Scientist: The target is a bacterial trigger factor C-terminal domain-containing protein.

Target sequence: MVEEIYKEFKRKKAEILKQPEVKELSPEKEKEILKEALSQHIERIQPITRAQQQTITQAAQQIKDQPKERQIQLLINLAFEKSVIEAIEVARGLDNPYLVDELHDTLIDELYNKLVEEGKLEKL

Starting minibinder: SSSLLEIFVEVFILLFEIFEEYMEKIRRKRRGNLSPEEAELIPRFKNKSDEYLEILLQIFRNIF

Predicted starting complex, target first:
């Protein structure tokens, strides 16, 4: 997946750089190109199975009545112990944009810190 | 390792799609009944998306 996105991103950059008036790409233009490559790959994300959907529905029912902070903790545990896809789909099923907003911050910070520790990223 | 990086990118793509869905829902309300709290979500989600694009570009520079 990451290599496919990178290849599409490079391909799109090459198409723009074929234009003779284009010498270099601004950081803003690079982000636009990457966004286009990501949008093309969203359709390639595998659909969840019927078995996964049953698991998602059951998990959502178990956590929907809990406080938001507890729901976030349970979703983080689910993501790391079972499946990130299932955790995110459970969050989608709870239909709470404020929950998704906070889950995003918590989960991404955890993953970003782990990637920095592994030397895959530099700390910003 | 490489599986952690794949998980990070997968999380980003899935959350990005969810943010776009919520922004679209909020934009449809704009003509009728948009609260100040809902109006604030659009710039928050856009800022998160932009931050992700920056991080992903860094990943590409560091790995490829």

Colleague: All structures and binding changes here are computed predictions, with no measurement to confirm them.

Scientist: Can the binder's L53K variant out-bind the starting design?

Colleague: No, it is predicted to fall far short. L53, in the second helix, rests against target K31, L34 and K35, and with lysine there the binder has no reliable placement. A positive charge probably fits poorly between a leucine and those lysines.

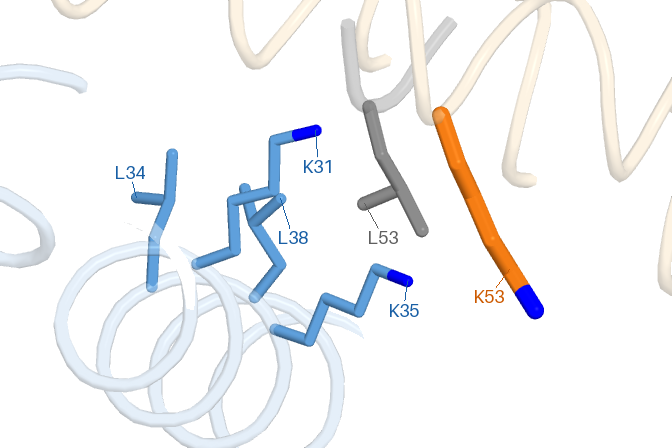
L53K near target K31, L34 and K35, with the old side chain gray, the new one orange and target residues blue. The close-ups each come from a single predicted structure, whose polar contacts are dashed; the description keeps to bonds found in a majority of the models.

Scientist: Is the F12H, F16L, K48Q variant going to bind worse?

Colleague: No, about equally in the prediction, so the parent stays. In the first helix, F12 and F16 give up contacts with target L38 and K35, and their replacements only graze the surface. In the second, Q48 loses the salt bridges to target D101 and D105. These losses don't explain the tie.

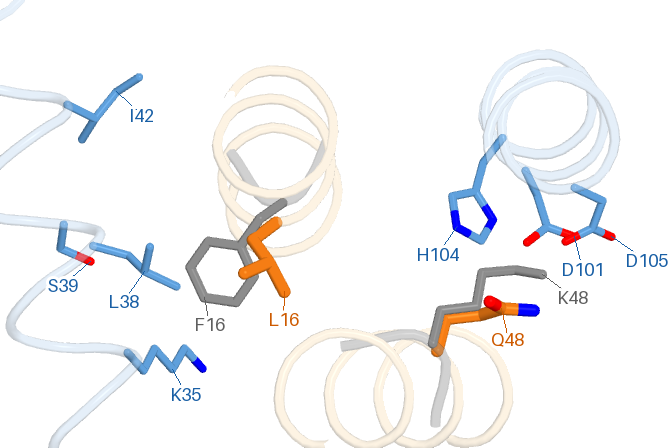
K48Q and F16L with target K35, L38, D101, H104 and D105.

Scientist: True or false: E17R strengthens binding.

Colleague: False; predicted binding is essentially unchanged, and the mutation is not kept. This first-helix position still touches target I42, but trades a salt bridge with target R92 for one with E89. The new pairing may be offset by having arginine close to the like-charged R92.

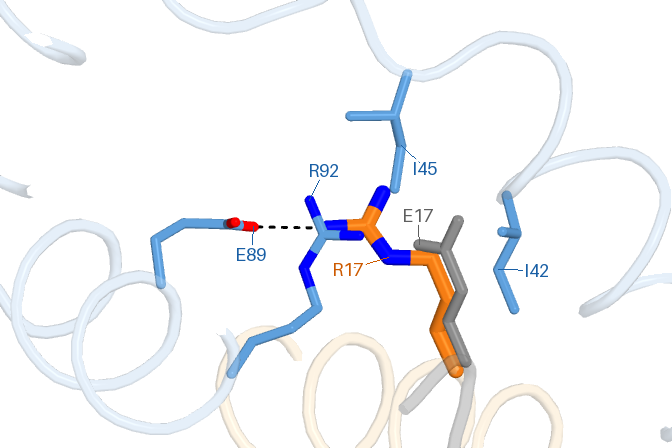
E17R among target I42, E89 and R92.

Scientist: Is binding enhanced by I7K, F12M and E51R together?

Colleague: Yes, enhanced in the model, and this becomes the parent. Positions 7 and 12 lose their steady contacts with target V84 and L38, while R51 brushes target L124, where E51 had no regular partner. Elsewhere, binder L5 and F8 reach target L121, and V11 reaches target I85. A shift in seating may help, but no mutation can be singled out.

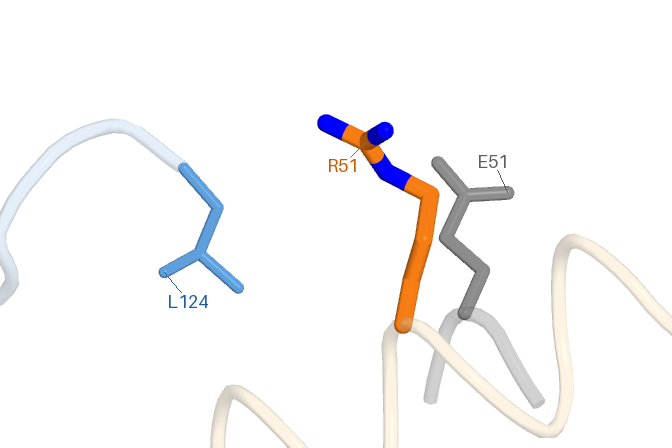
E51R beside target L124.

Scientist: Claim: the S1E, Q58H variant is a better binder than the parent. Agree or disagree?

Colleague: Disagree; it is predicted to bind worse and is dropped. Position 1 has no lasting target contact either way. Q58, late in the second helix, hydrogen-bonds to the backbone of target E122, whereas histidine only skims L121 and E122. Losing that bond is a plausible cause, though the mutations come together.

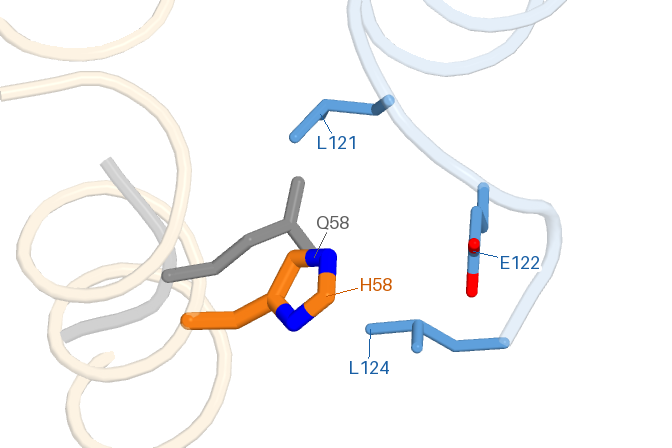
Q58H near target L121, E122 and L124.

Scientist: Can F45H out-bind the parent?

Colleague: No, it falls short in the prediction. F45, in the second helix, lies against target P97 and D101, and histidine holds neither contact. The smaller, more polar ring probably covers the proline less well. Phenylalanine stays.

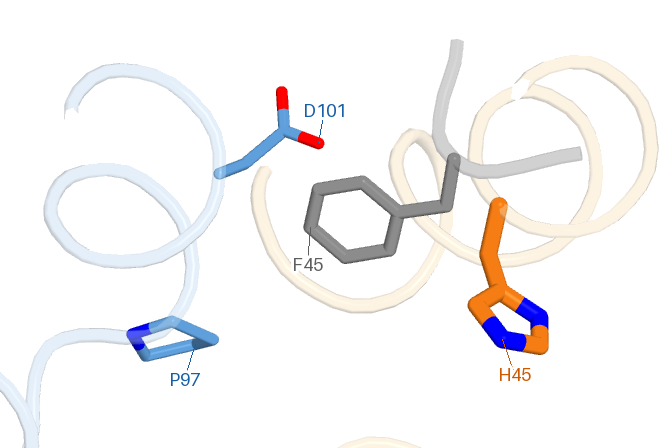
F45H with target P97 and D101.

Scientist: Is the L14I, E54D variant going to bind worse?

Colleague: No, the model has it about equal, and the parent stays. Binder L14 touches target I85, I88 and E89, while isoleucine retains only I85. The shorter D54 makes less contact with target K31 but preserves the salt bridge. Keeping each side chain's chemistry may be enough here.

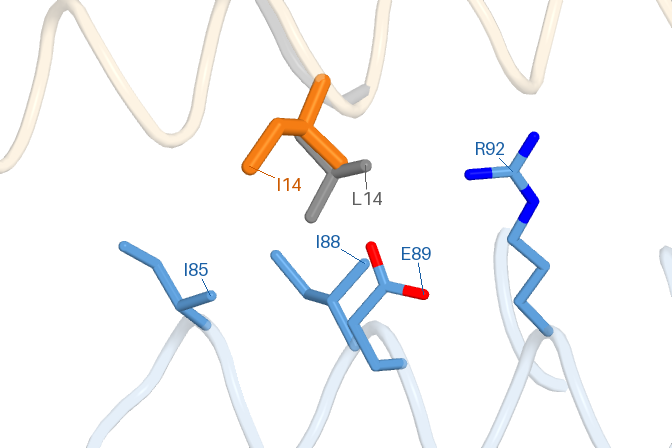
L14I beside target I85, I88 and E89.

Scientist: True or false: L15D with E17R strengthens binding.

Colleague: True, predicted binding improves, and both carry forward. Binder L15 lies against target I88 and I108; aspartate instead meets target H104, with a hydrogen bond involving backbone. R17 keeps target I42 but gives up the R92 salt bridge. Since E17R alone ties in an earlier parent, the polar contact at 15 is the likelier contributor, though L15D is never tried by itself.

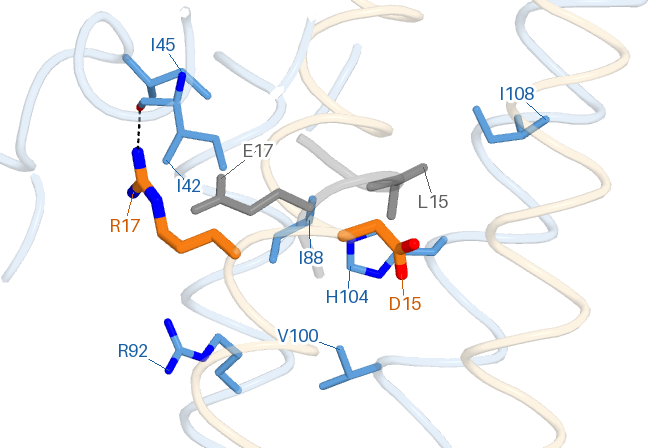
L15D and E17R with target I42, I88, R92, H104 and I108.

Scientist: Is binding enhanced by F16W and E40R?

Colleague: No, it is predicted to diminish, so neither is kept. The larger W16 still touches target K35 but exchanges L38 for S39 and I42. In the second helix, R40 stays against target Y98 without the hydrogen bond that E40 makes. Either the added bulk or the lost bond could be responsible.

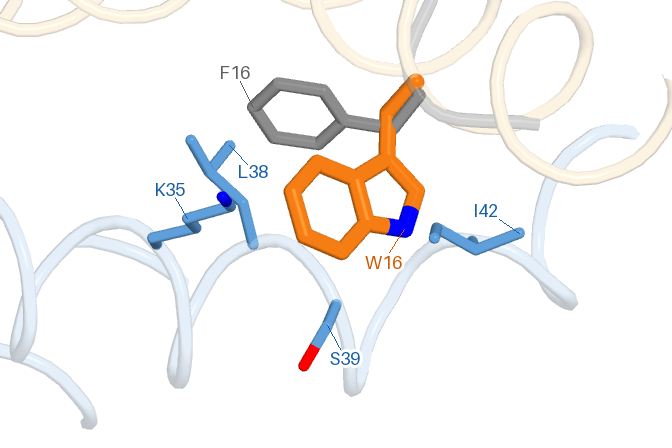
F16W among target K35, L38, S39 and I42.

Scientist: Claim: the L4V, K7H, E37H variant beats the parent. Agree or disagree?

Colleague: Disagree; modelled binding is worse, and the parent stands. V4 trades target E118 for L111. In this parent, binder K7 hydrogen-bonds to the backbone of target A79 and touches F80, and histidine does neither, perhaps for lack of reach. H37 gains a hydrogen bond to target Y98 and contact with P97, apparently too little to compensate.

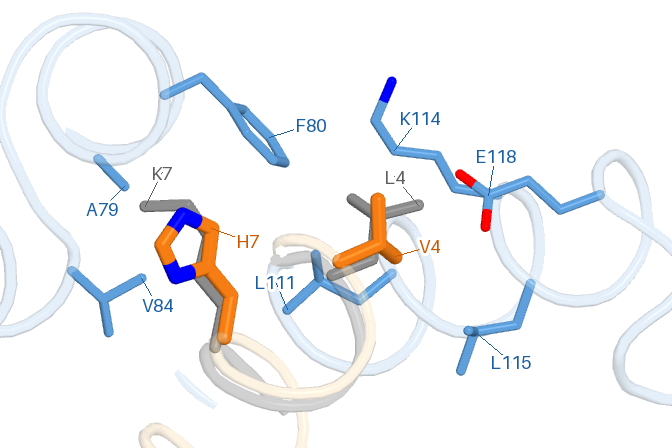
L4V and K7H near target A79, F80, V84, L111 and E118.

Scientist: Can the D50E, L56A variant out-bind the parent?

Colleague: No, it is expected to fall short and is set aside. E50 preserves the salt bridge to target K31. Nearby in the second helix, L56 fits against target L34 and L38, while alanine scarcely reaches L34. Lost hydrophobic packing is the likelier cause, although binder D15 also loses its bond to target H104.

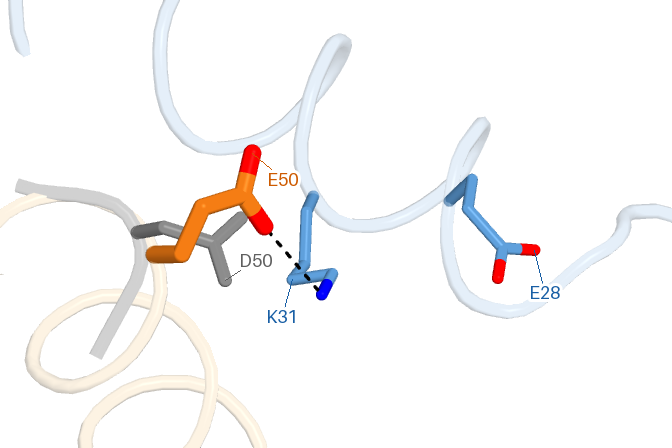
D50E with target E28 and K31.

Scientist: Is the S2E, L5V variant going to bind worse?

Colleague: No, about equally by the prediction, so nothing carries forward. Binder S2 only brushes target L115 and K120, and glutamate there sits near the like-charged target E3. V5 touches target V2 just as leucine does. This tip of the binder seems fairly tolerant.

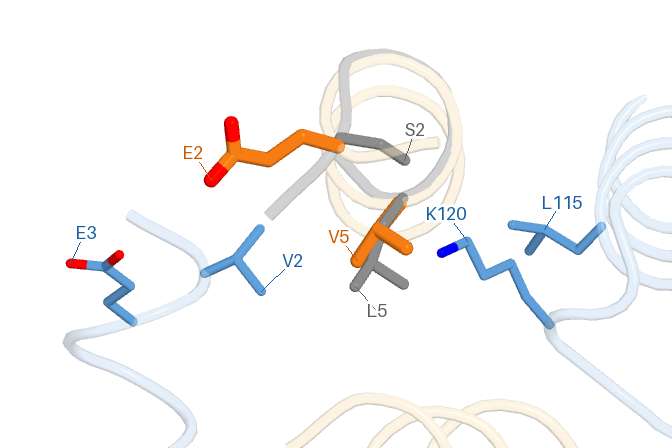
L5V and S2E near target V2, E3, L115 and K120.

Scientist: True or false: E10K, I13V and F60I together strengthen binding.

Colleague: False; predicted binding gets weaker, and the parent stays. Position 10 moves from target V84 to M1. V13 keeps target I42 and I45 but loses M1 and L38, and I60 keeps target Y6 and L34 but loses F9. Smaller side chains may underfill this hydrophobic surface, though the charge reversal could also matter.

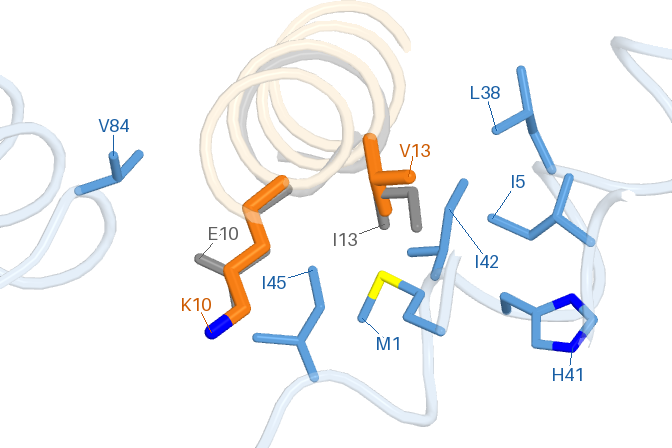
I13V and E10K with target M1, L38, I42, I45 and V84.

Scientist: Is binding enhanced by V9L, E40T and L56N?

Colleague: No, it is greatly diminished in the model, and all are discarded. L9 still touches target V2. T40 loses the hydrogen bond to target Y98, and N56 keeps target L34 but loses L38. As with L56A, binder D15's bond to target H104 also disappears. A polar amide probably suits these leucines poorly, but its share of the loss is unknown.

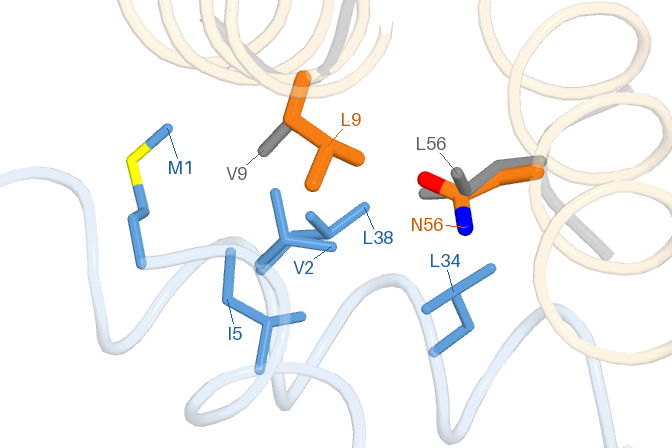
V9L and L56N beside target V2, L34 and L38.

Scientist: Claim: K48R binds better than the parent. Agree or disagree?

Colleague: Agree, it is predicted to bind better and becomes the parent. Here binder K48 forms a salt bridge with target D101 and touches H104 and D105. Arginine keeps all that and adds a salt bridge to D105, probably because its broad guanidinium group spans the aspartates well. The earlier tie involving K48Q suggests that charge here is helpful without being essential.

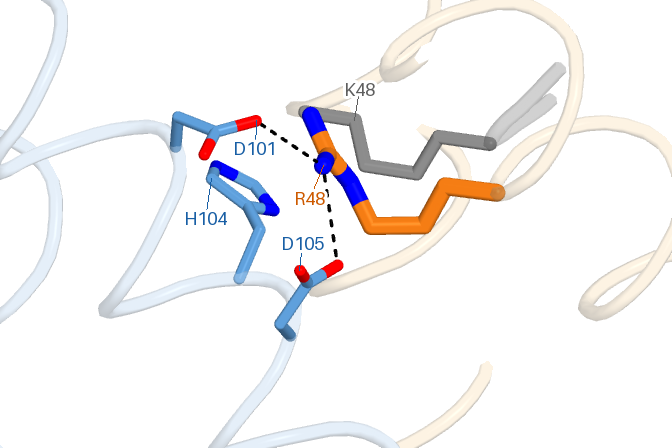
K48R with target D101, H104 and D105.

Scientist: Can the D15S, E37D, L41I variant out-bind the parent?

Colleague: No, it falls far short in the prediction and is dropped. S15 still touches target H104, without the negative charge. D37 gains a hydrogen bond to target Y98, and I41 keeps target P97 and Y98 but loses D101. Binder K7, V11 and M12 also shed contacts, while others appear. These modest changes don't readily explain so large a decline.

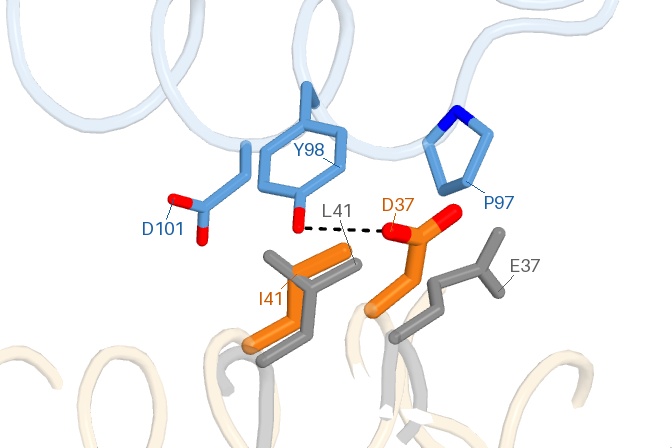
L41I and E37D near target P97, Y98 and D101.

Scientist: Is I63M going to bind worse?

Colleague: No, about equally in the model. Both side chains rest against target K120 at the end of the binder's second helix, so either nonpolar shape seems adequate. Isoleucine stays.

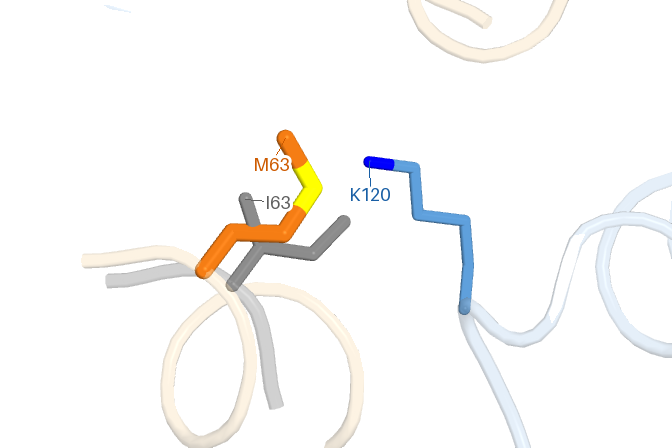
I63M beside target K120.

Scientist: True or false: N62K strengthens binding.

Colleague: False; predicted binding is essentially unchanged, and N62 remains. Asparagine hydrogen-bonds to the backbone of target K120. Lysine instead lies along target G119, K120 and L121 and forms a salt bridge with E122. One polar interaction may simply replace another of similar worth.

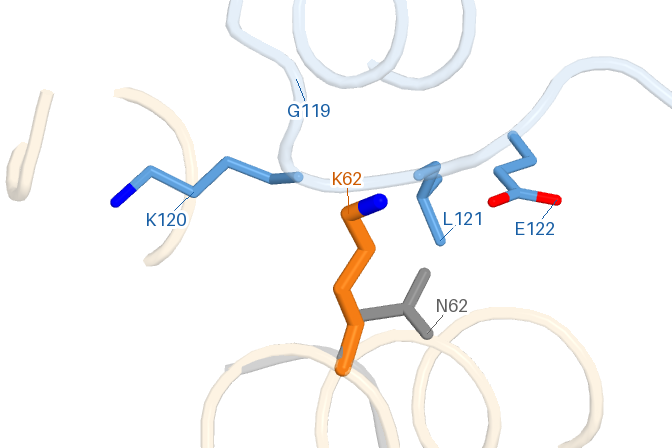
N62K along target G119, K120, L121 and E122.

Scientist: Is binding enhanced by F8L and F16Y?

Colleague: No, it is predicted to be essentially unaltered, so the parent stays. L8 touches target L111 as phenylalanine does, suggesting that a ring is unnecessary there. Position 16 goes from grazing target K35 and L38 to grazing I42.

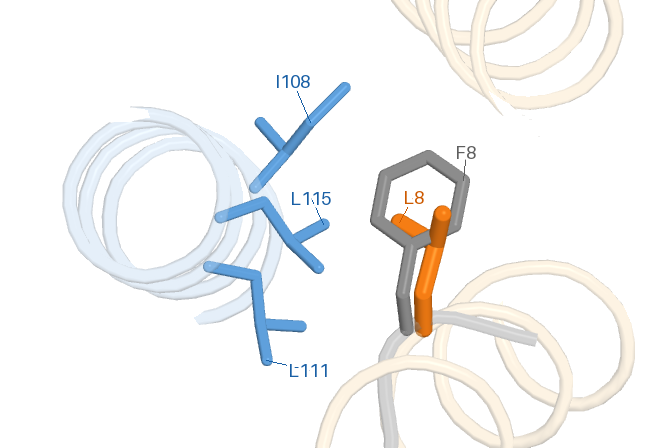
F8L with target I108, L111 and L115.

Scientist: Which design is best overall?

Colleague: The one carrying I7K, F12M, L15D, E17R, K48R and E51R. It is predicted to bind far better than the start, with a confidently modelled interface.

Final sequence: SSSLLEKFVEVMILDFRIFEEYMEKIRRKRRGNLSPEEAELIPRFKNRSDRYLEILLQIFRNIF

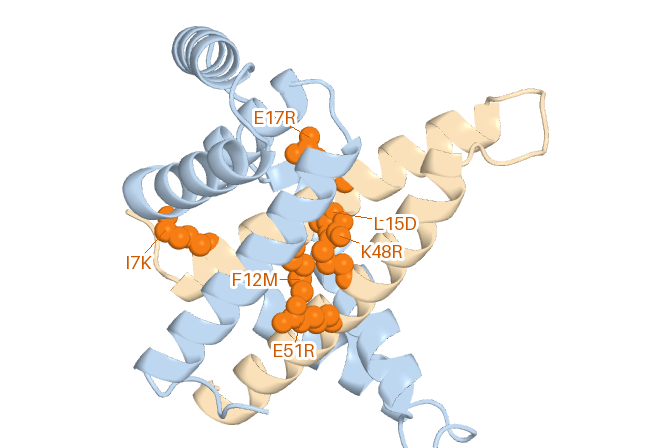
The final complex, with the target pale blue, the binder pale orange and side chains changed from the start as orange spheres.

Scientist: What does this target want from a binder?

Colleague: The predictions favor substantial hydrophobic side chains at binder positions 13, 53, 56, 57 and 60, covering the surface around target Y6, F9, L34, L38 and I42. Binder V11 and L14 cover another patch around target V84, I85 and I88, while L41 lies over target P97 and Y98.

Around these, they favor matched polar groups. Arginine at 48 has the clearest support, joining binder R44 at target D101 and D105. In the final model, binder R51 pairs with target D109, D50 and E54 with target K31, and E21 with target R92. Lysine at 7, reaching the backbone of target A79, and aspartate at 15, beside target H104, also belong to improved variants, although neither is isolated.

The predictions argue most directly against lysine at 53 and histidine in place of F45. From combined mutations, they also caution against small or polar residues at 56, shrinking 13 and 60, and giving up the hydrogen bonds of E40 and Q58. Adding a contact does not guarantee better predicted binding, especially when it displaces one already there.